A binding site made mostly of helix surface poses a particular chemical problem. Its backbone is largely busy with its own hydrogen bonds, so a binder has to work with the side chains, here a mix of nonpolar, hydroxyl-bearing and charged groups. Covering the nonpolar ones can pay, but only if the shapes match and no polar group is buried without a partner.

The target is a condensin complex subunit 1 C-terminal domain-containing protein from jawed vertebrates, possibly just one domain of it: MPQPPAPPPGATAIVYADLIPDLIMKLRTELDEIQELILKTLHFCLLVDTKHALHAEGISVLKTKLKHSSALIRSLAAQALIDISVPLEGKNKVCEEKVIPILVELLSDPESEVRASAAGALMFATITTQGE

The starting binder is a nanobody of 123 residues: QVQLQESGGGLVQAGGSLRLSCTASGRTSNIVLMGWFRQAPGKEREFVATVTVKKGLTDYADSVKGRFTISRDNAKNTVYLQMNSLKPEDTAVYYCAALALNEEDPNRASLYWGQGTQVTVSS

Here is the predicted structure of the unmutated complex.
């Protein structure tokens, strides 16, 4: 079975140096261009490790970015929510943090990339039923 | 609590067309998104197309844009996938999916799958 592509070495270094909580904190307050860079970086970091982001209020912060005026930031936030929802702990936390109704609103977003990322986040945040 | 029944699969030659249907039954009032996924042998299940229930907005995988069209009949709780210009690479089991909010807690959602319908495109 082919393996998913490895994250860039920079993402591994960020995880190894325990910098994910700092990125989450900066995401709250930085200029839009920096938020974009942080969200792109988090995507790769979350392929390596989700626990530090979950424990640093990452889902709560990402939730706020789903309502950002920038479609790119909304889309990148939804993508990060896909990544953090891969493990069961993330799926449960997304539901607990009341992210689902916001993602449902994003299914009607004017930008197709936001709609696609929101649909992906909803699919990963849900618990698959066995009655298929 | 949502059941999905697909139909319309089969064998078709390259360049041909098929139309898949999926009807939702059960507790369908909380469905917010319906769509199609496919799984070729030895591969992961992949996204094909979705349509939103509220506004009917559609989205497609790049590999099917311009060839496939998803649509929905609200009165029948049915979603369709019109597949044109079929290629051998489209060969897969196609699964209908529906995302529904929990009736008692809208902060929870469930993803329901159909049993799948085989589409085989011969060269």
């Amino acid at each position: 079975m082919p393996q998913p592509p490895a994250p860039p070495p920079g993402a591994t270094a960020i995880v190894y140096a325990d910098l994910i909580p700092d990125l989450i904190m900066k995401l709250r307050t930085e200029l839009d261009e920096i938020q974009e860079l942080i969200l792109k970086t988090l995507h790769f970091c979350l392929l390596v490790d989700t626990k530090h982001a979950l424990h640093a209020e990452g889902i709560s912060v990402l939730k706020t970015k789903l309502k950002h005026s920038s479609a790119l930031i909304r889309s990148l936030a939804a993508q990060a929510l896909i990544d953090i929802s891969v493990p069961l702990e993330g799926k449960n936390k997304v539901c607990e943090e009341k992210v689902i109704p916001i993602l449902v609103e994003l299914l009607s977003d004017p930008e197709s990339e936001v709609r696609a990322s929101a649909a992906g986040a909803l699919m990963f945040a849900t618990i698959t039923t066995q009655g298929e | 609590q949502v059941q999905l029944q697909e139909s319309g699969g089969g064998l078709v030659q390259a360049g041909g067309s098929l139309r898949l249907s999926c009807t939702a039954s059960g507790r369908t009032s909380n469905i917010v998104l319906m769509g199609w996924f496919r799984q070729a042998p030895g591969k992961e299940r992949e996204f094909v197309a979705t349509v939103t229930v509220k506004k009917g907005l559609t989205d497609y995988a790049d590999s099917v844009k311009g060839r496939f069209t998803i649509s929905r009949d609200n009165a029948k709780n049915t979603v369709y996938l019109q597949m044109n210009s079929l290629k051998p690479e489209d060969t897969a089991v196609y699964y209908c999916a529906a995302l529904a909010l929990n009736e008692e807690d809208p902060n929870r959602a469930s993803l329901y799958w159909g049993q799948g319908t085989q589409v085989t495109v011969s060269s």

Numbering runs sequentially along each chain, not by an antibody scheme. All structures and effects on binding are computed, reflecting how a structure prediction model judges the interface, and none is measured. Each round alters the reference, meaning the best design so far.

Round 1 makes the change L111Y in CDR3, and the predicted effect is neutral. The binder's Leu111 rests on target Met123 and shares a backbone hydrogen bond with Thr129. Tyrosine gives up that bond, makes one to the backbone of Ala119 and lies against Leu122 and Met123. The nanobody shifts, bringing its Asp59 to target Arg115 and its Trp113 to Met123. Gains and losses seem to cancel, and the starting design remains the reference.

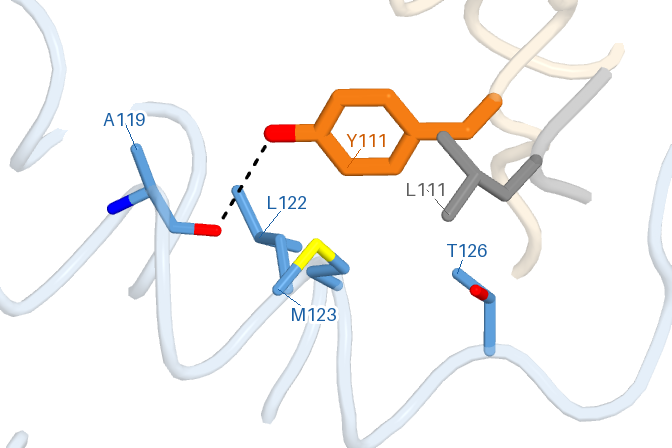
L111Y near target Ala119, Leu122, Met123 and Thr126, with the old side chain gray, the new one orange and the target's residues blue. Only one of the repeated predictions is pictured each time, with dashes for its possible hydrogen bonds; some don't hold up in repeat predictions, and the text doesn't count them.

Round 2 tries A109Q, also in CDR3, and the modelled interface deteriorates sharply. The binder's Ala109 only grazes target Ile100, Thr126 and Ile127, and with glutamine the nanobody cannot be placed with confidence. A longer, polar side chain may have neither room nor a partner in this largely nonpolar spot. Alanine stays.

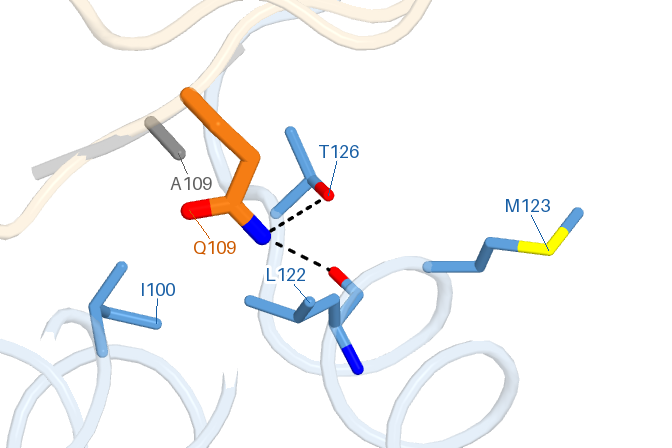
A109Q with target Ile100, Leu122, Met123 and Thr126.

Round 3 pairs L33M in CDR1 with L57E in CDR2, and the variant underperforms in silico. In the reference, Leu33 touches target Leu107, while Leu57 lies on target Ser108 and Arg115. Glutamate might be expected to suit an arginine neighbour, but no reliable pose emerges. Either change could be responsible, and both are dropped.

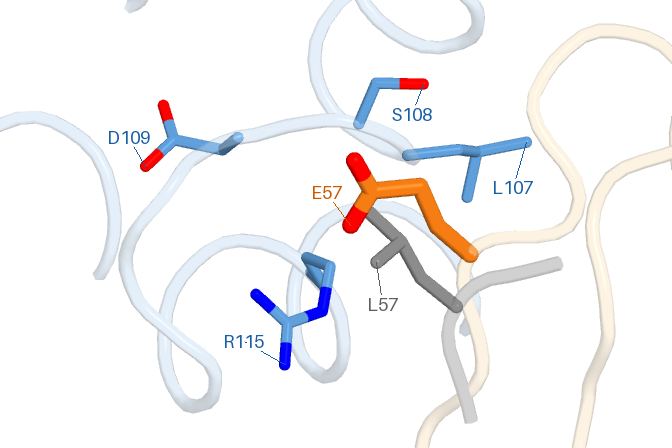
L57E with target Leu107, Ser108, Asp109 and Arg115.

Round 4 combines S29F in CDR1 with L99I in CDR3, and comes out far ahead in the prediction. Binder position 29 has no stable contact with the target before or after. At position 99, leucine meets target Leu122 and Thr126, whereas isoleucine meets Leu122 and Met123. Branching closer to the backbone may fit this nonpolar pair better, though phenylalanine could also help indirectly by shaping CDR1. The credit cannot be divided, and both changes enter the new reference.

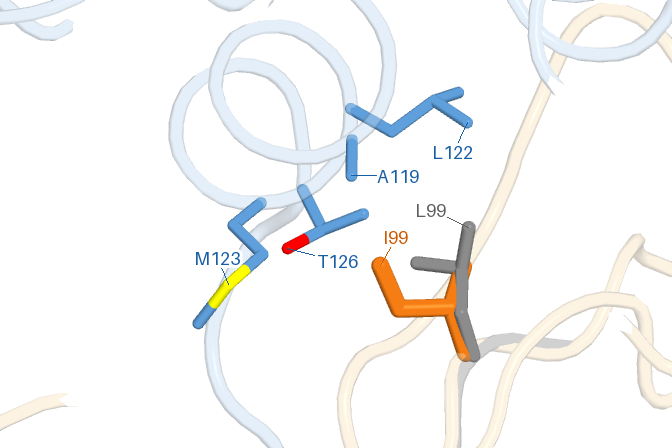
L99I with target Ala119, Leu122, Met123 and Thr126.

Round 5 brings D59L in CDR2 together with L111Y, and the predicted effect is strongly negative. Like the aspartate it replaces, Leu59 only brushes target Ala116, and it adds a faint touch on Met123. Tyr111 leaves target Met123 and the Thr129 backbone bond for Thr126 and Ile127. As the pose moves, binder Phe47 and Thr50 reach Met123, while binder Tyr112 loses Thr129. Tyrosine was harmless earlier, so the cost may lie in Leu59, the combination or the altered background. Neither change is kept.

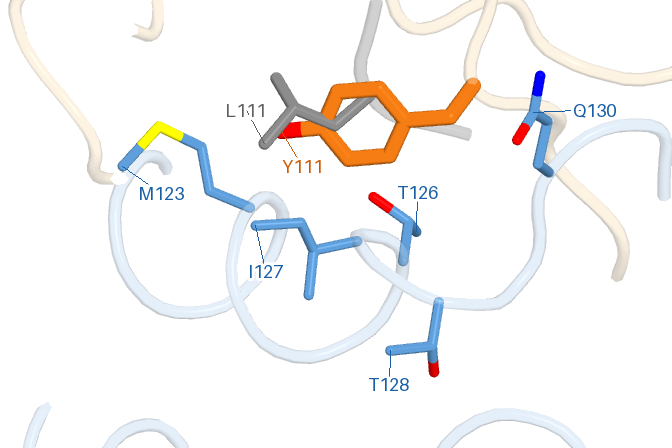
L111Y with target Met123, Thr126, Ile127, Thr128 and Gln130.

In round 6, the CDR3 change N107T falls far behind in the prediction. The binder's asparagine sits against target Lys98 and Pro101, and so does threonine. The contacts do not explain the loss, and asparagine is retained.

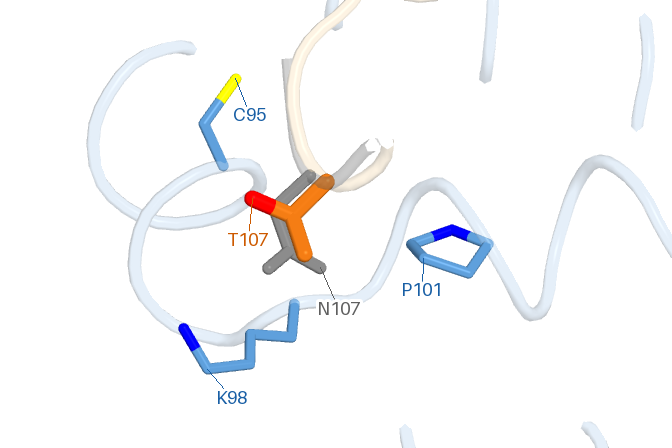
N107T with target Cys95, Lys98 and Pro101.

With L111S in round 7, the modelled interface deteriorates. Serine keeps leucine's Met123 contact and Thr129 backbone bond, and adds hydrogen bonds to target Thr126, Thr128 and the Met123 backbone. Binder Phe37, Phe47 and Asp59 also find new partners. However, binder Val32 loses target Leu107, binder Leu101 loses Val104, and binder Ala109 loses Ile100. The new hydrogen bonds apparently fail to repay the lost nonpolar contact, so leucine stays.

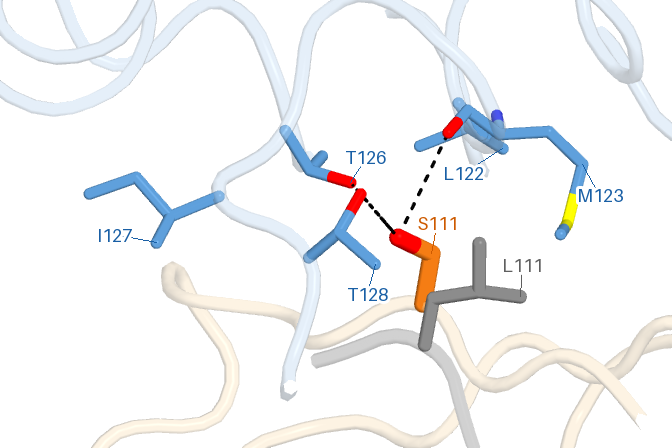
L111S with target Leu122, Met123, Thr126, Ile127 and Thr128.

Round 8 tests L57R, which underperforms by a wide margin in silico. Arginine covers target Ser108 and Arg115 as leucine does, and even bonds to the Ser108 backbone. But it sets a positive charge beside that of Arg115, and repulsion is a likely cause of the drop. Binder Asn107 also slips off target Pro101. The change is discarded.

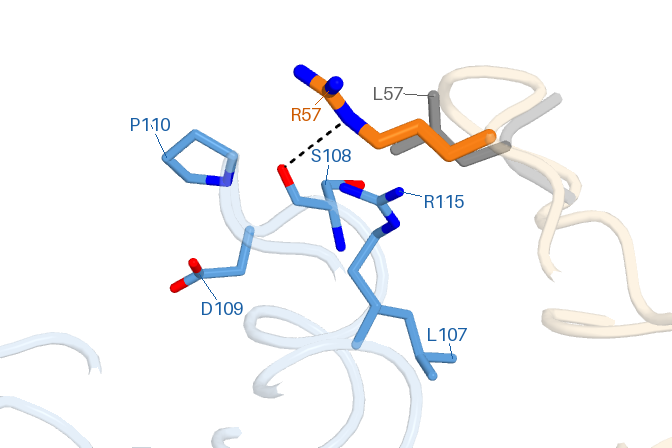
L57R with target Leu107, Ser108, Asp109, Pro110 and Arg115.

Round 9 joins V32F in CDR1 to N107I, with a strongly negative predicted effect. In the reference, binder Val32 contacts target Leu107, and binder Asn107 contacts Lys98 and Pro101. The variant has no trustworthy pose. A phenyl ring may be too large for valine's place, but this round cannot separate the two changes, and neither is adopted.

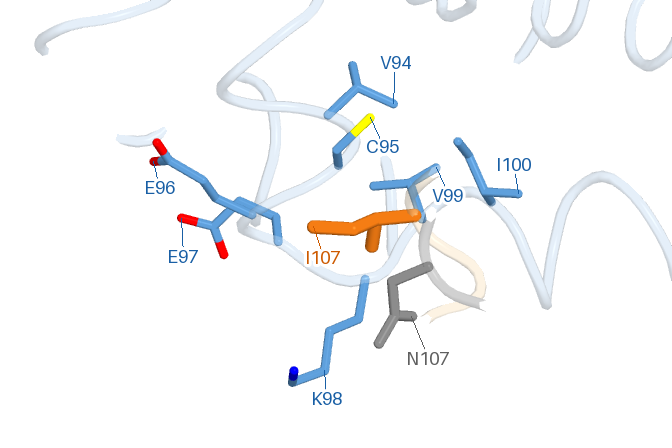
N107I, with the variant laid onto the earlier design's pose, beside the target stretch from Val94 to Ile100.

Round 10 introduces P106E in CDR3, and the modelled interface is essentially unchanged. The binder's proline skims target Ile100 and Pro101, while glutamate settles against Pro101. This position seems peripheral enough to accept a charge without profiting from it. The reference keeps proline.

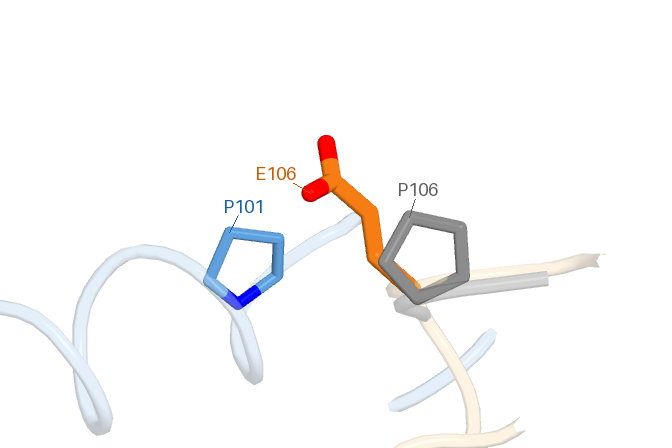
P106E with target Pro101.

Round 11 makes the change L57F, and the modelled interface improves. The partners are still target Ser108 and Arg115, so the gain probably lies in how they are covered. An aromatic ring offers a broad, uncharged face that can lie along an arginine side chain and interact favorably with its positive charge. Phe57 joins the reference.

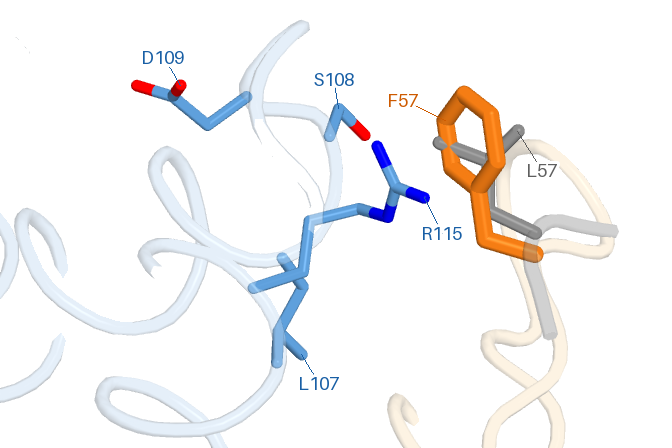
L57F with target Leu107, Ser108, Asp109 and Arg115.

In round 12, L111H comes out behind in the prediction. In the current reference, Leu111 rests on target Thr126. Histidine lies on Met123 instead and forms a hydrogen bond to its backbone. As with serine, a polar side chain gains a bond without gaining ground, perhaps because it covers this patch less well than leucine. The change is not kept.

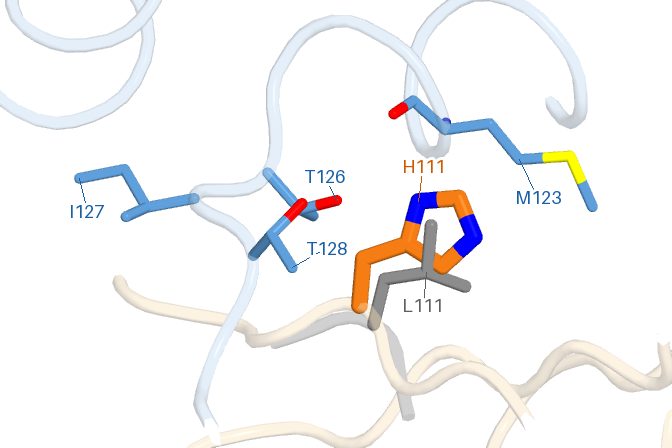
L111H with target Met123, Thr126, Ile127 and Thr128.

Round 13 tries N107I alone, and it performs about level with the reference in silico. Isoleucine holds target Lys98 but not Pro101. Binder Arg108 gains target Cys95 and binder Trp113 gains Met123, while binder Leu101 loses Val104. This tolerance points to V32F as the likelier problem in round 9, although the reference has since changed. It also argues against blaming side-chain branching for threonine's result, since isoleucine branches in the same way. Asparagine stays.

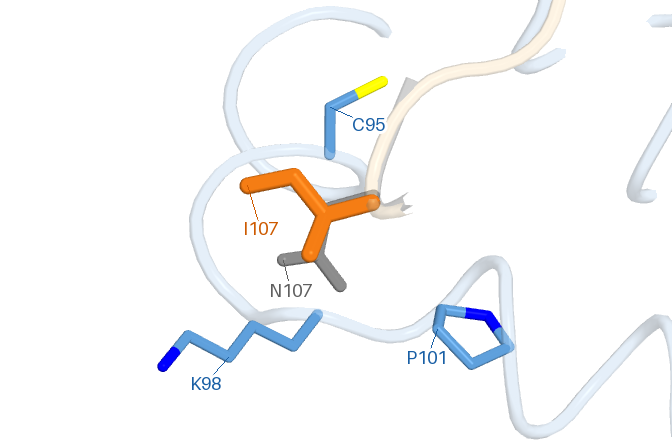
N107I with target Cys95, Lys98 and Pro101.

Round 14 couples F57D with A109Y, and the modelled interface deteriorates severely. The reference has Phe57 on target Ser108 and Arg115, and Ala109 on target Ile100, but the variant finds no dependable placement. Removing a useful ring and crowding alanine's spot are both plausible causes, and the latter would agree with the glutamine result. Both changes are set aside.

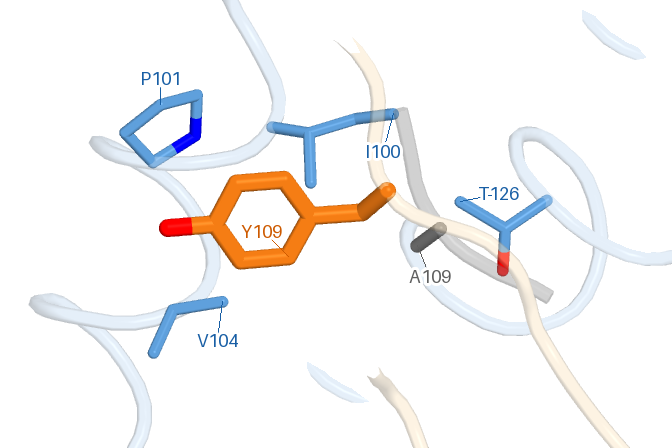
A109Y with target Ile100, Pro101, Val104 and Thr126.

Round 15 makes two CDR2 changes, K54I and F57Y, and the pair roughly ties with the reference in the prediction. Binder position 54 hardly reaches target Ser108 as either lysine or isoleucine. Tyr57 covers Ser108 and Arg115 as phenylalanine does, consistent with the ring being what matters. The reference stands.

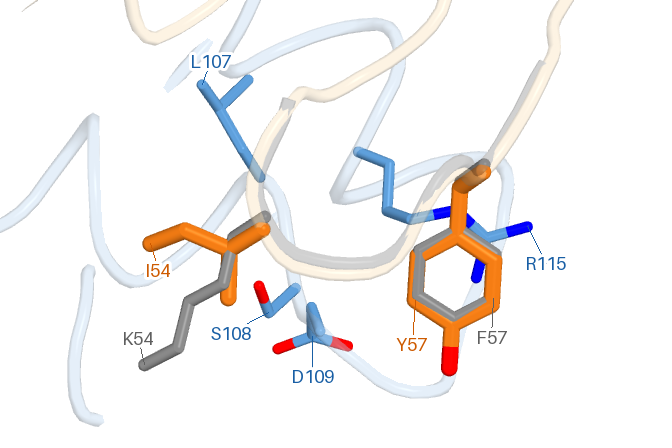
F57Y and K54I with target Leu107, Ser108, Asp109 and Arg115.

Round 16 combines D59I with L111F, and the variant outperforms the reference in silico. Where Asp59 only brushes target Ala116, isoleucine makes a firm contact. Phe111 extends leucine's hold on target Thr126 to Met123 and Ile127. Binder Leu33 gains target Leu107, and binder Phe47 and Thr50 close on Met123. In exchange, the binder's Leu101, Asn107 and Ala109 lose target Val104, Pro101 and Ile100, respectively. Fuller nonpolar coverage is a plausible explanation, but the similar pair in round 5 fared very differently, so exact shape, tyrosine's hydroxyl or the background may matter. Both changes are carried forward, with shared credit.

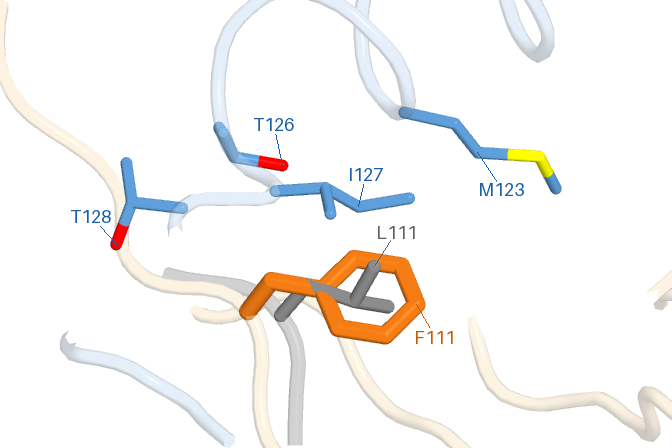
L111F with target Met123, Thr126, Ile127 and Thr128.

Round 17 pairs L33F with I99R, and falls well behind in the prediction, by a large margin. Binder Leu33 sits on target Leu107 and Ala119, and binder Ile99 on Leu122 and Met123. With both replaced, the pose becomes uncertain. Extra bulk at the first position or a charge buried at the second could each be enough, and neither change is kept.

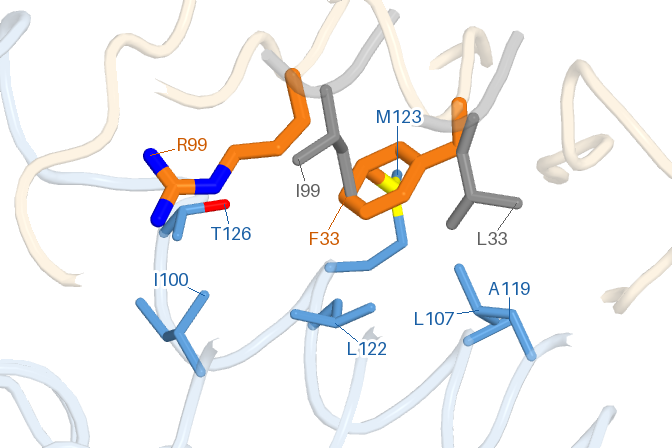
L33F and I99R with target Ile100, Leu107, Ala119, Leu122, Met123 and Thr126.

The best design overall is the one from round 16, carrying S29F, L57F, D59I, L99I and L111F. Its interface is modelled with confidence, and it comes out far ahead of the starting nanobody in the prediction.

Its sequence is: QVQLQESGGGLVQAGGSLRLSCTASGRTFNIVLMGWFRQAPGKEREFVATVTVKKGFTIYADSVKGRFTISRDNAKNTVYLQMNSLKPEDTAVYYCAAIALNEEDPNRASFYWGQGTQVTVSS

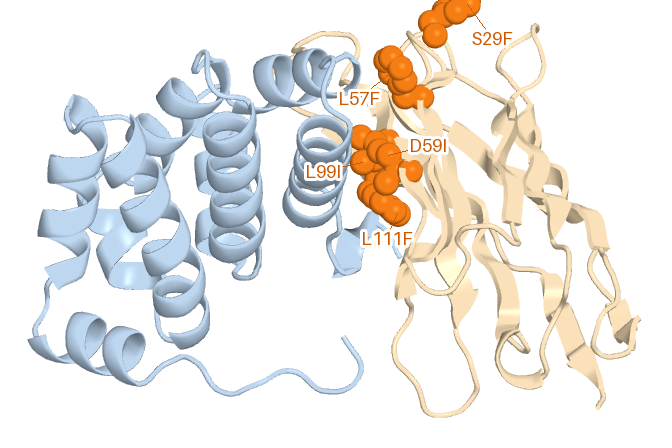
The whole final complex, with the target pale blue, the binder pale orange and the side chains that differ from the start as orange spheres.

The predictions favor a binder that covers this site with closely fitted, mostly nonpolar side chains. Target Met123 is the hub, met by the binder's Phe37, Phe47, Thr50, Ile99 and Phe111. Ile99 also covers target Leu122, Phe111 reaches Thr126 and Ile127, and Ile59 covers Ala116, though each of these three arrived as part of a pair. Binder Val32, Leu33 and Thr52 gather around target Leu107, while an aromatic ring at binder position 57 is favored over Ser108 and Arg115. At the edges, binder Asn107 meets target Lys98, and binder Trp113 meets Gly131 and Glu132.

The predictions disfavor a positive charge at binder position 57, glutamine in place of the small Ala109, threonine at 107, and serine or histidine at 111 despite their added hydrogen bonds. More tentatively, because they were tried only in pairs, they warn against acids at 57, larger residues at 32 and 33, arginine at 99 and tyrosine at 109.